# Mutating a minibinder against a bacterial MIF

The target is a bacterial macrophage migration inhibitory factor (MIF).

Target sequence: MPIANCFIKDKHVSQQELQELTERWAEQVNVDIKDICLTFIPNCMQGGQQYDVLVNLYLPSLWDQDNIKQIQKSLLNILKGFFGTEASEIFIMTSIIRSGHVVEDGEIVEW

Starting binder: SEPSDREVAIAQARLAKYQALHRGTSSREKRASYERHISVQKKILRKARYHRIARIFDEGVGGSQ

Predicted starting complex, target first:
């Protein structure tokens, strides 16, 4: 399950806007809305290099390199359109999560 | 490894069965037994879901890529 934590520098986003954006992303990648999670953390202070949106993306180790690249590009595209900002203002870093390193529905998840 | 389509269908049917049995009893022992069965089926279905989502961009012809 893709999990994206988005640190937003200067824009307020309502829960309804976030839900609609997440639905749009789910549709674009052809996944059930319940199989992705997009979290916005607003009003983030940044030192050093500045970004309008800084993203930590988490993917299970099952994902191959080509599919990782595709989901990163899809996420970039959705965020760029939503915030009306340049691609250079969006930074996405992906972490690969090992089997057994997730707890979901009260259970350790292995794949 | 990834559960087969047949194993997923069996797990879905078993999950529905045990959830119904769980709702239909007040026995502590029966409820605990049904909860263990529910957990096993959910584990199978969750594993299948993680595999399916990880290949969402794969081009498939009859489930091939």
């Amino acid at each position: 399950m893709p999990i994206a934590n988005c640190f937003i520098k200067d824009k307020h986003v309502s829960q309804q806007e976030l839900q609609e954006l997440t639905e749009r992303w789910a549709e674009q990648v052809n996944v059930d809305i319940k199989d992705i999670c997009l979290t916005f953390i607003p009003n983030c202070m940044q030192g050093g290099q500045q970004y309008d949106v800084l993203v930590n993306l988490y993917l299970p180790s099952l994902w191959d390199q080509d599919n990782i690249k595709q989901i990163q590009k899809s996420l970039l595209n959705i965020l760029k359109g939503f915030f009306g900002t340049e691609a250079s203002e969006i930074f996405i870093m992906t972490s690969i999560i090992r089997s057994g390193h997730v707890v979901e529905d009260g259970e350790i998840v292995e794949w | 490894s990834e559960p087969s389509d047949r194993e997923v269908a069996i797990a879905q049917a078993r999950l529905a069965k045990y959830q119904a049995l769980h709702r239909g009893t007040s026995s502590r022992e029966k409820r605990a037994s049904y909860e263990r069965h529910i957990s096993v089926q959910k584990k199978i279905l969750r594993k299948a879901r993680y595999h399916r989502i990880a290949r969402i961009f794969d081009e498939g012809v009859g489930g091939s890529q």

All structures and outcomes below are model predictions, and none has been tested experimentally.

## The contact face of the binder's second helix

The first mutant has arginine in place of Lys47, which rests on target Trp111, and tryptophan in place of Phe57, which lies among target Val29, Trp63, Asn67, Gln70 and Ile71. The pair weakens predicted binding. The arginine still meets Trp111, but the tryptophan loses Gln70, perhaps because its larger ring fits less well.

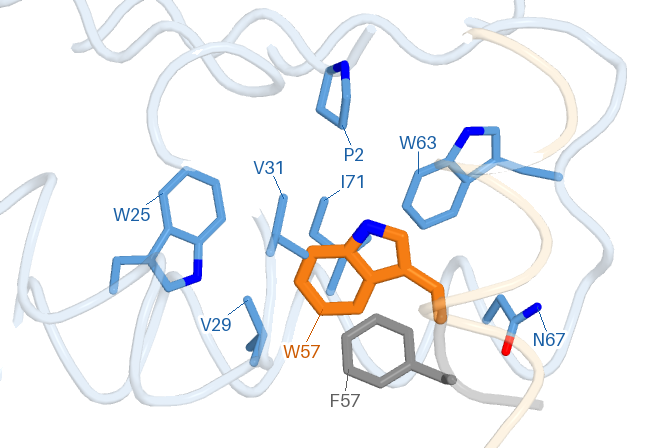
Tryptophan in place of Phe57 near target Val29, Trp63 and Ile71, with the old side chain gray, the new one orange and target residues blue. Each close-up shows one of several predicted models, with close polar atoms joined by dashes; the discussion ignores those that don't recur across predictions.

Glutamate goes in place of Tyr50, which contacts target Pro60, Val109 and Trp111 and hydrogen-bonds to Glu104, and methionine in place of Ile56, beside target Asn30. With both mutations, the modelled complex holds about as before. The glutamate sits near the like-charged Glu104, but new backbone hydrogen bonds, from position 50 to target Met1 and from position 56 to Asn30, may compensate.

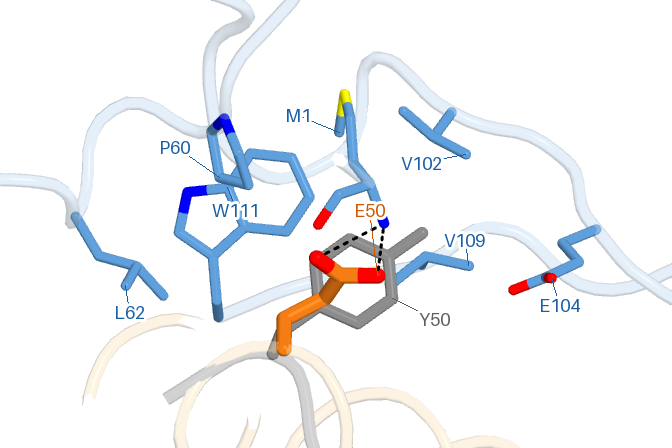
Glutamate in place of Tyr50, with target Met1, Glu104 and Trp111.

Next come tyrosine in place of Ile53, which touches target Pro2 and Asp35, and tryptophan in place of Asp58, which hydrogen-bonds to target Asn67 near Asp64. The complex is predicted to form less readily. The tyrosine hydrogen-bonds to target Asp32 and Asp35, but binder Arg52 loses its salt bridge to Asp35 and the tryptophan only grazes Asn67. The added bulk may fit poorly.

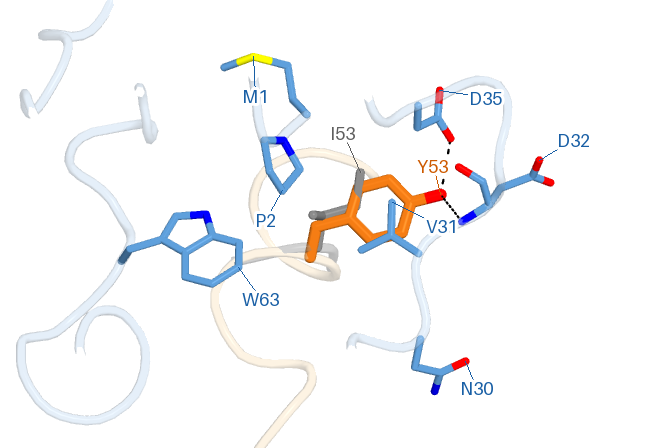
Tyrosine in place of Ile53, with target Val31, Asp32 and Asp35.

Another mutant has leucine in place of Arg46, which lies against target Glu104 and Val109 and pairs with Asp105, and alanine in place of Asp58. These mutations improve predicted binding, and the mutant becomes the working design. Leu46 contacts target Glu104, Glu107 and Val109, while binder Lys42 engages Asp105 more closely. Ala58 makes little contact but removes a negative charge near target Asp64. Better packing, less repulsion or both could account for the gain.

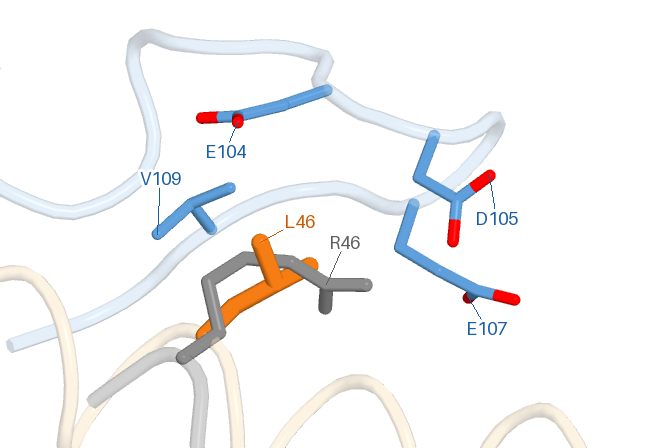
Leucine in place of Arg46, with target Glu104, Asp105, Glu107 and Val109.

Isoleucine in place of Phe57 removes the ring from the site around target Val29 and Trp63. The computed complex is about as stable as before. The isoleucine trades target Gln70 and Ile71 for Val31, suggesting that this site accepts a nonaromatic hydrophobic group.

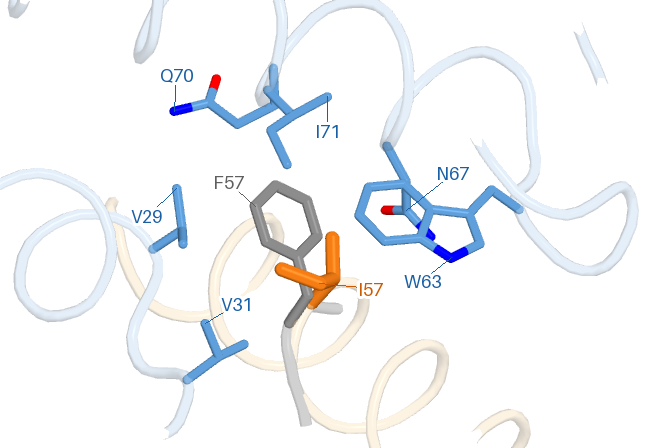
Isoleucine in place of Phe57, with target Val29, Val31 and Trp63.

## From mid-helix to the binder's tail

Proline goes in place of Arg49, which bridges target Asp35 and Glu104 and hydrogen-bonds to the Lys34 backbone, and leucine in place of Ala54, against target Trp63. The complex is predicted to form far less readily, and no reliable binding pose emerges. Proline removes the charge and tends to break helices, making it the likelier cause, although this mutant does not separate the two mutations.

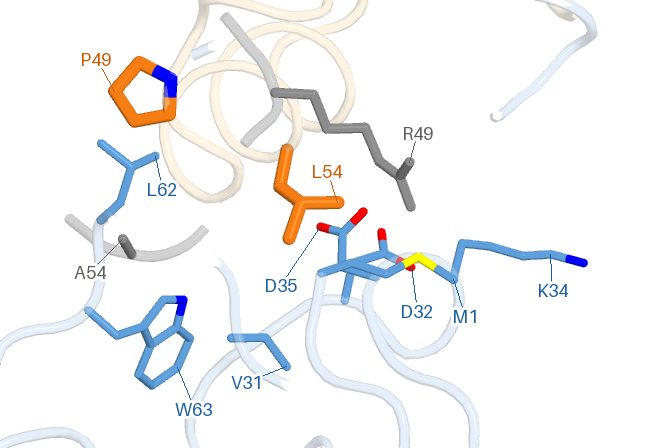
Proline in place of Arg49 and leucine in place of Ala54, overlaid on the earlier pose near target Lys34, Asp35 and Trp63.

Arginine in place of Lys47, now touching target Glu110 and Trp111, is paired with methionine in place of Ala58, which just brushes target Asn67. The pair has essentially no effect on predicted binding. The arginine loses Glu110 and the methionine settles against Asn67, small shifts that may offset each other.

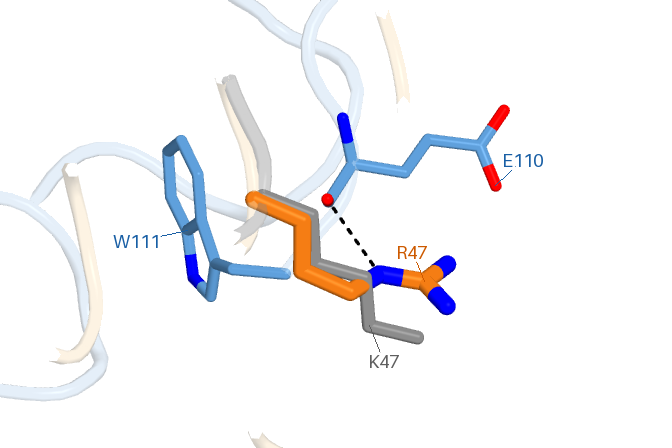
Arginine in place of Lys47, with target Glu110 and Trp111.

Asparagines go in place of Gly63 and Ser64, binder tail residues without lasting target contacts. The modelled complex stays much as it was. Asn64 reaches target Gln28 and hydrogen-bonds to its backbone, but a contact from a flexible tail probably adds little.

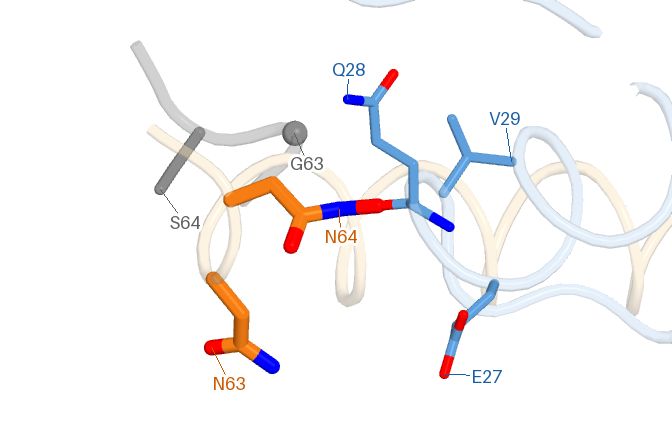
Asparagines in place of Gly63 and Ser64 near target Gln28, with the old binder overlaid on the new pose.

With leucine in place of Val61, which touches target Val29, the complex is expected to form about as readily. The leucine also reaches target Gln70 and Ile71, while binder Phe57 shifts away from Gln70 toward target Pro2, Val31 and Ile36. This rearrangement brings no evident benefit.

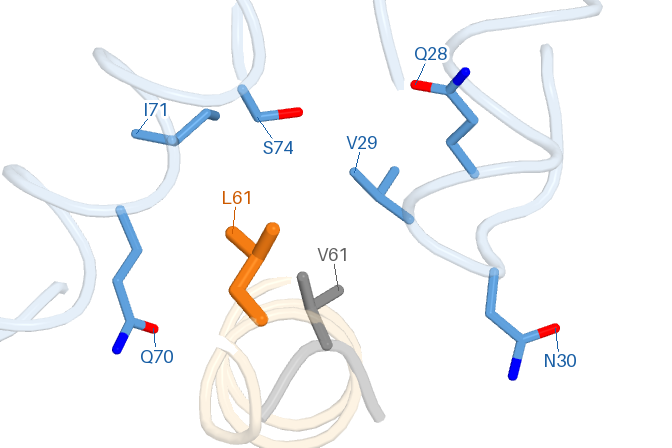
Leucine in place of Val61, with target Val29, Gln70 and Ile71.

## The target's acidic residues and their neighbors

Tyrosine in place of Lys47, beside target Glu110 and Trp111, is combined with glutamine in place of Arg49, the partner of target Asp35 and Glu104. The pair greatly weakens predicted binding and leaves the binder's placement uncertain. Glutamine suits a helix but cannot form salt bridges, so both Arg49 mutants point toward a need for its charge. Losing Lys47 may also contribute.

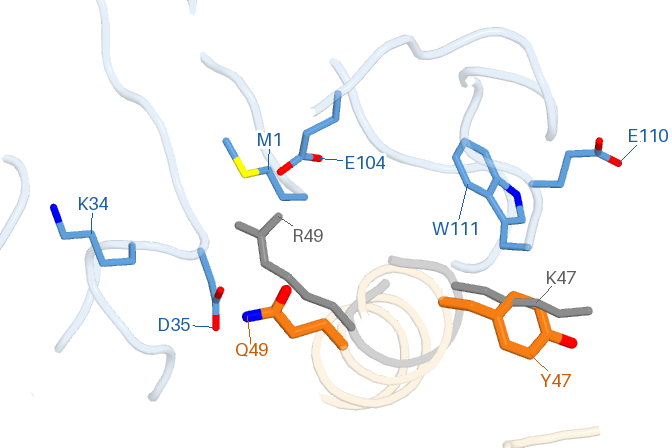
Tyrosine in place of Lys47 and glutamine in place of Arg49, overlaid on the earlier pose near target Asp35, Glu104 and Trp111.

Tyrosine goes in place of Ser39, which hydrogen-bonds to target Glu107, and asparagine in place of Lys42, which binds target Asp105 through a salt bridge and a backbone hydrogen bond. Owing to these mutations, the modelled complex weakens sharply. Both new residues merely lean on Glu107. A new salt bridge from binder Lys43 to target Glu110 apparently cannot replace the lost polar bonds.

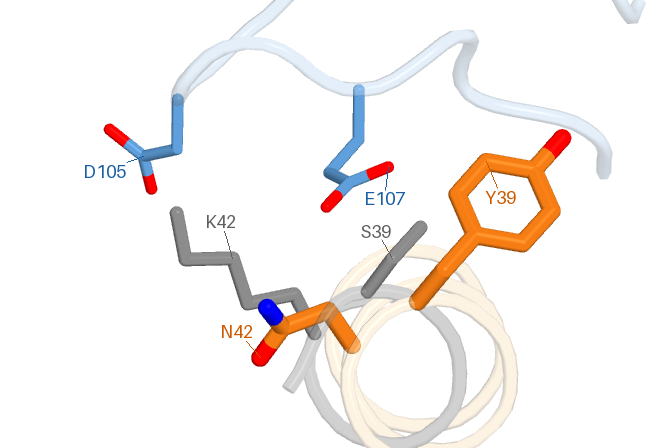
Asparagine in place of Lys42 and tyrosine in place of Ser39, with target Asp105 and Glu107.

The next mutant has alanine in place of Tyr50, which spans target Pro60, Glu104, Val109 and Trp111, and asparagine in place of Ile53, against target Met1 and Asp35. The complex is predicted to form less readily. The alanine retains only Trp111, and the asparagine hydrogen-bonds to Asp35 but loses Met1. Reduced nonpolar packing is a plausible cause, though the earlier glutamate mutant suggests that losing the tyrosine ring need not be costly.

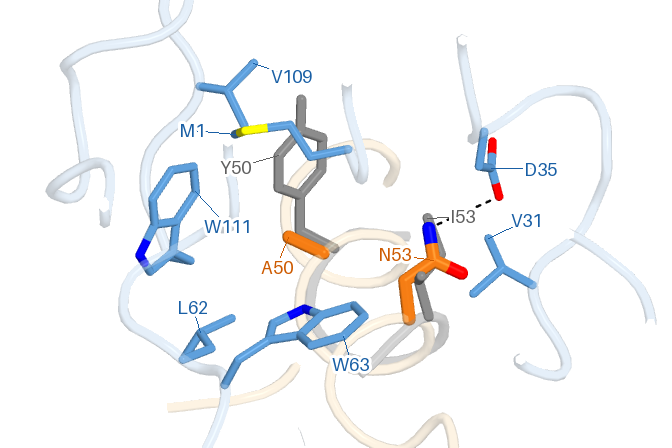
Alanine in place of Tyr50 and asparagine in place of Ile53, with target Met1, Asp35 and Trp111.

Valine goes in place of Leu46, which covers target Glu104, Glu107 and Val109, and isoleucine in place of His51, against target Leu62. Together they greatly weaken predicted binding. The valine reaches only Val109, while the isoleucine keeps Leu62. Shorter reach may matter, as may the two β-branched side chains, which fit a helix less comfortably than leucine.

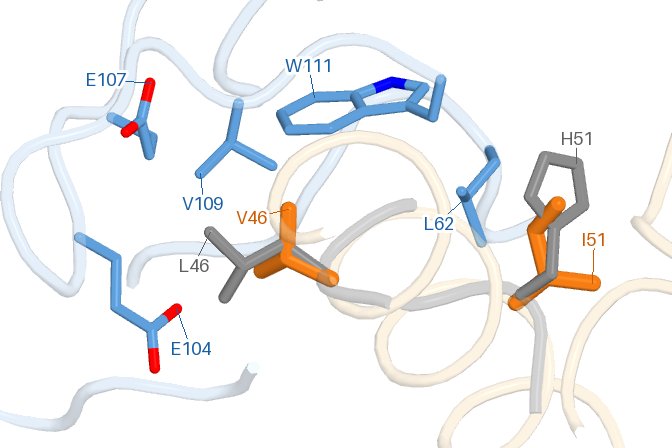
Valine in place of Leu46 and isoleucine in place of His51, with target Leu62, Glu104 and Val109.

Tyrosine in place of Lys42, the partner of target Asp105, accompanies serine in place of Ala58, near target Asn67. The computed complex weakens. The serine hydrogen-bonds to Asn67, but the tyrosine touches only target Glu107. As with asparagine at position 42, the lost hold on Asp105 is a likely reason.

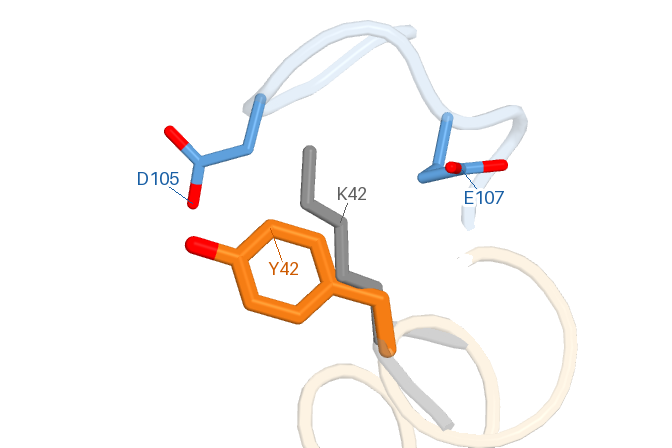
Tyrosine in place of Lys42, with target Asp105 and Glu107.

## The helix ends and the patch around target Trp63

Methionines go in place of Ile56, which skims target Asn30, and Val61, which touches target Val29. The complex is predicted to form more readily, and this mutant becomes the working design. Met56 makes a backbone hydrogen bond with Asn30, and Met61 adds target Gln70 to Val29. Flexible, unbranched chains may suit this edge, although neither mutation is tested alone.

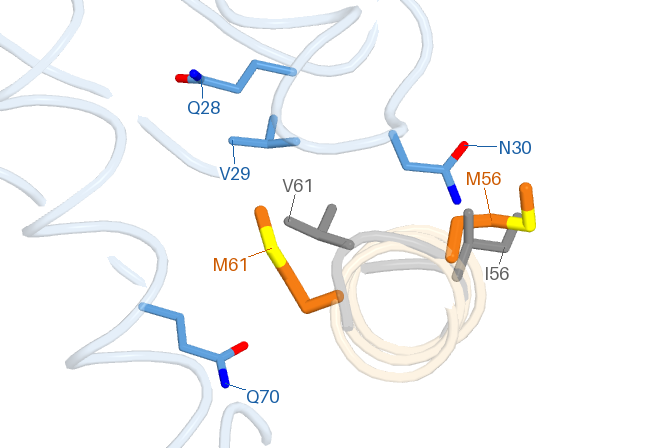
Methionines in place of Val61 and Ile56, with target Val29, Asn30 and Gln70.

Threonine in place of Ser4, a binder loop residue with no persistent target contact, leaves predicted binding about the same. The threonine also stays clear of the target, which probably explains the result.

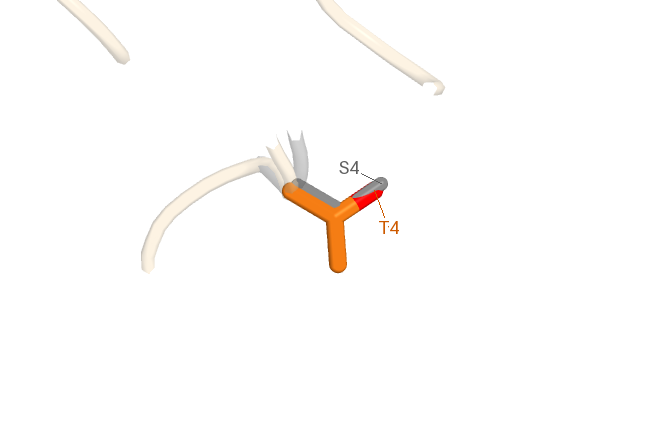
Threonine in place of Ser4, with no target residue near enough to draw.

Arginine in place of Lys47, against target Glu110 and Trp111, is now paired with glycine in place of Ala54, against target Trp63. Owing to this pair, the modelled complex weakens. The arginine keeps both contacts, but the glycine hardly meets Trp63, and binder Met56 and Phe57 lose target Asn30 and Asn67, respectively. Glycine may leave a gap and loosen the helix.

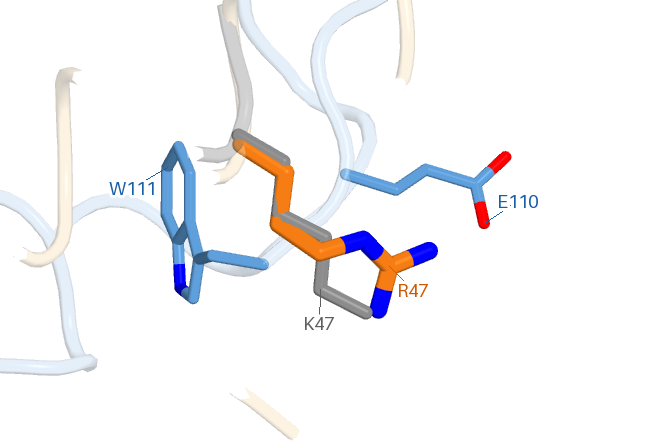
Arginine in place of Lys47, with target Glu110 and Trp111.

Threonine goes in place of Ser39, which hydrogen-bonds to target Glu107, and glutamate in place of Lys43, which rests on the same residue. The complex is expected to form less readily. The threonine touches Glu107 without the hydrogen bond, and the glutamate brings a like charge close to it. Either could disturb this end of the helix, where binder Lys42 also loses its bond to the target's Asp105 backbone.

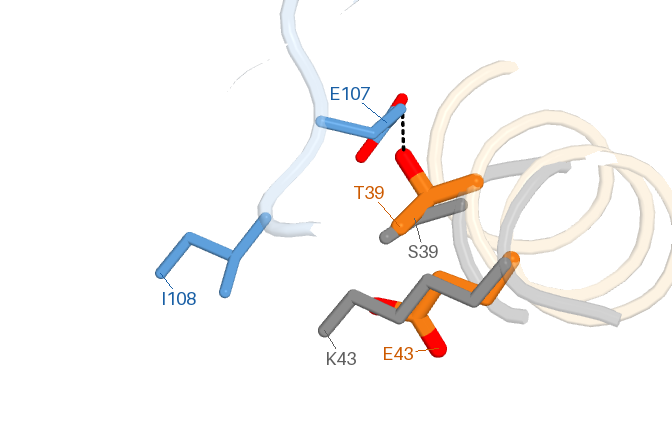
Glutamate in place of Lys43 and threonine in place of Ser39, with target Glu107 and Ile108.

Leucine in place of Ala54, whose methyl group touches target Trp63, is now tried alone. It improves predicted binding and is carried forward. Leu54 contacts target Leu62, Trp63 and Asn67, apparently filling space that alanine leaves open, although binder Met61 loses target Val29. This further implicates proline in the earlier double mutant's predicted loss.

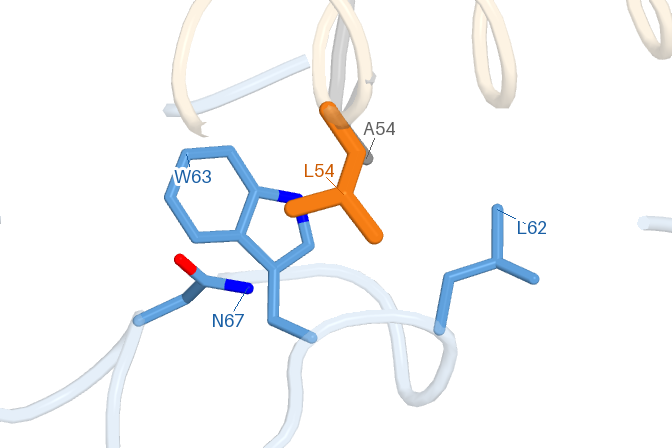
Leucine in place of Ala54, with target Leu62, Trp63 and Asn67.

## What the target wants from a binder

The best design carries Leu46, Leu54, Met56, Ala58 and Met61. It is predicted to bind far better than the starting binder, with a confidently modelled interface.

Final binder: SEPSDREVAIAQARLAKYQALHRGTSSREKRASYERHISVQKKILLKARYHRILRMFAEGMGGSQ

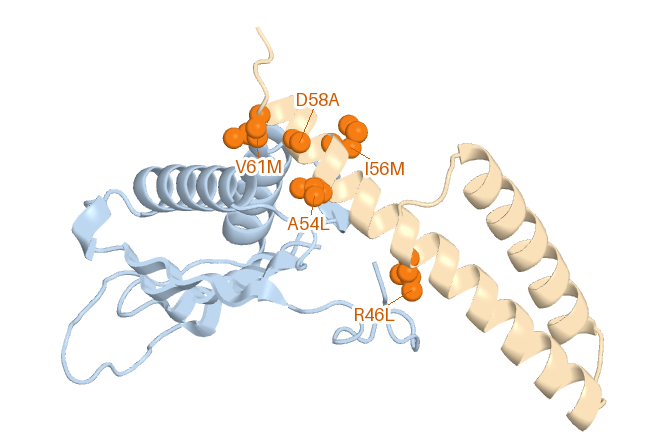
The final complex, with the target pale blue, the binder pale orange and side chains that differ from the start as orange spheres.

The predictions favor a helix that joins charged anchors to hydrophobic packing. Binder positions 42 and 49 appear to need positive side chains, with Lys42 pairing with target Asp105 and Arg49 with target Asp35 and Glu104. Binder Ser39 offers a small hydrogen-bond donor to target Glu107.

For packing, the predictions favor leucine at binder position 54 against target Leu62 and Trp63, the only gain traced to a single mutation. They also support leucine at 46 over target Val109, isoleucine at 53, phenylalanine or isoleucine at 57, and methionines at 56 and 61. Binder Tyr50 contacts target Pro60, Val109 and Trp111 but may be replaceable.

The predictions argue against removing either anchor, placing negative charges near target Glu107 or Asp64, putting proline or glycine within the helix, shortening binder position 46, and adding larger aromatic rings at 53 or 57. These cautions rest on paired mutations, so each individual cause remains an inference.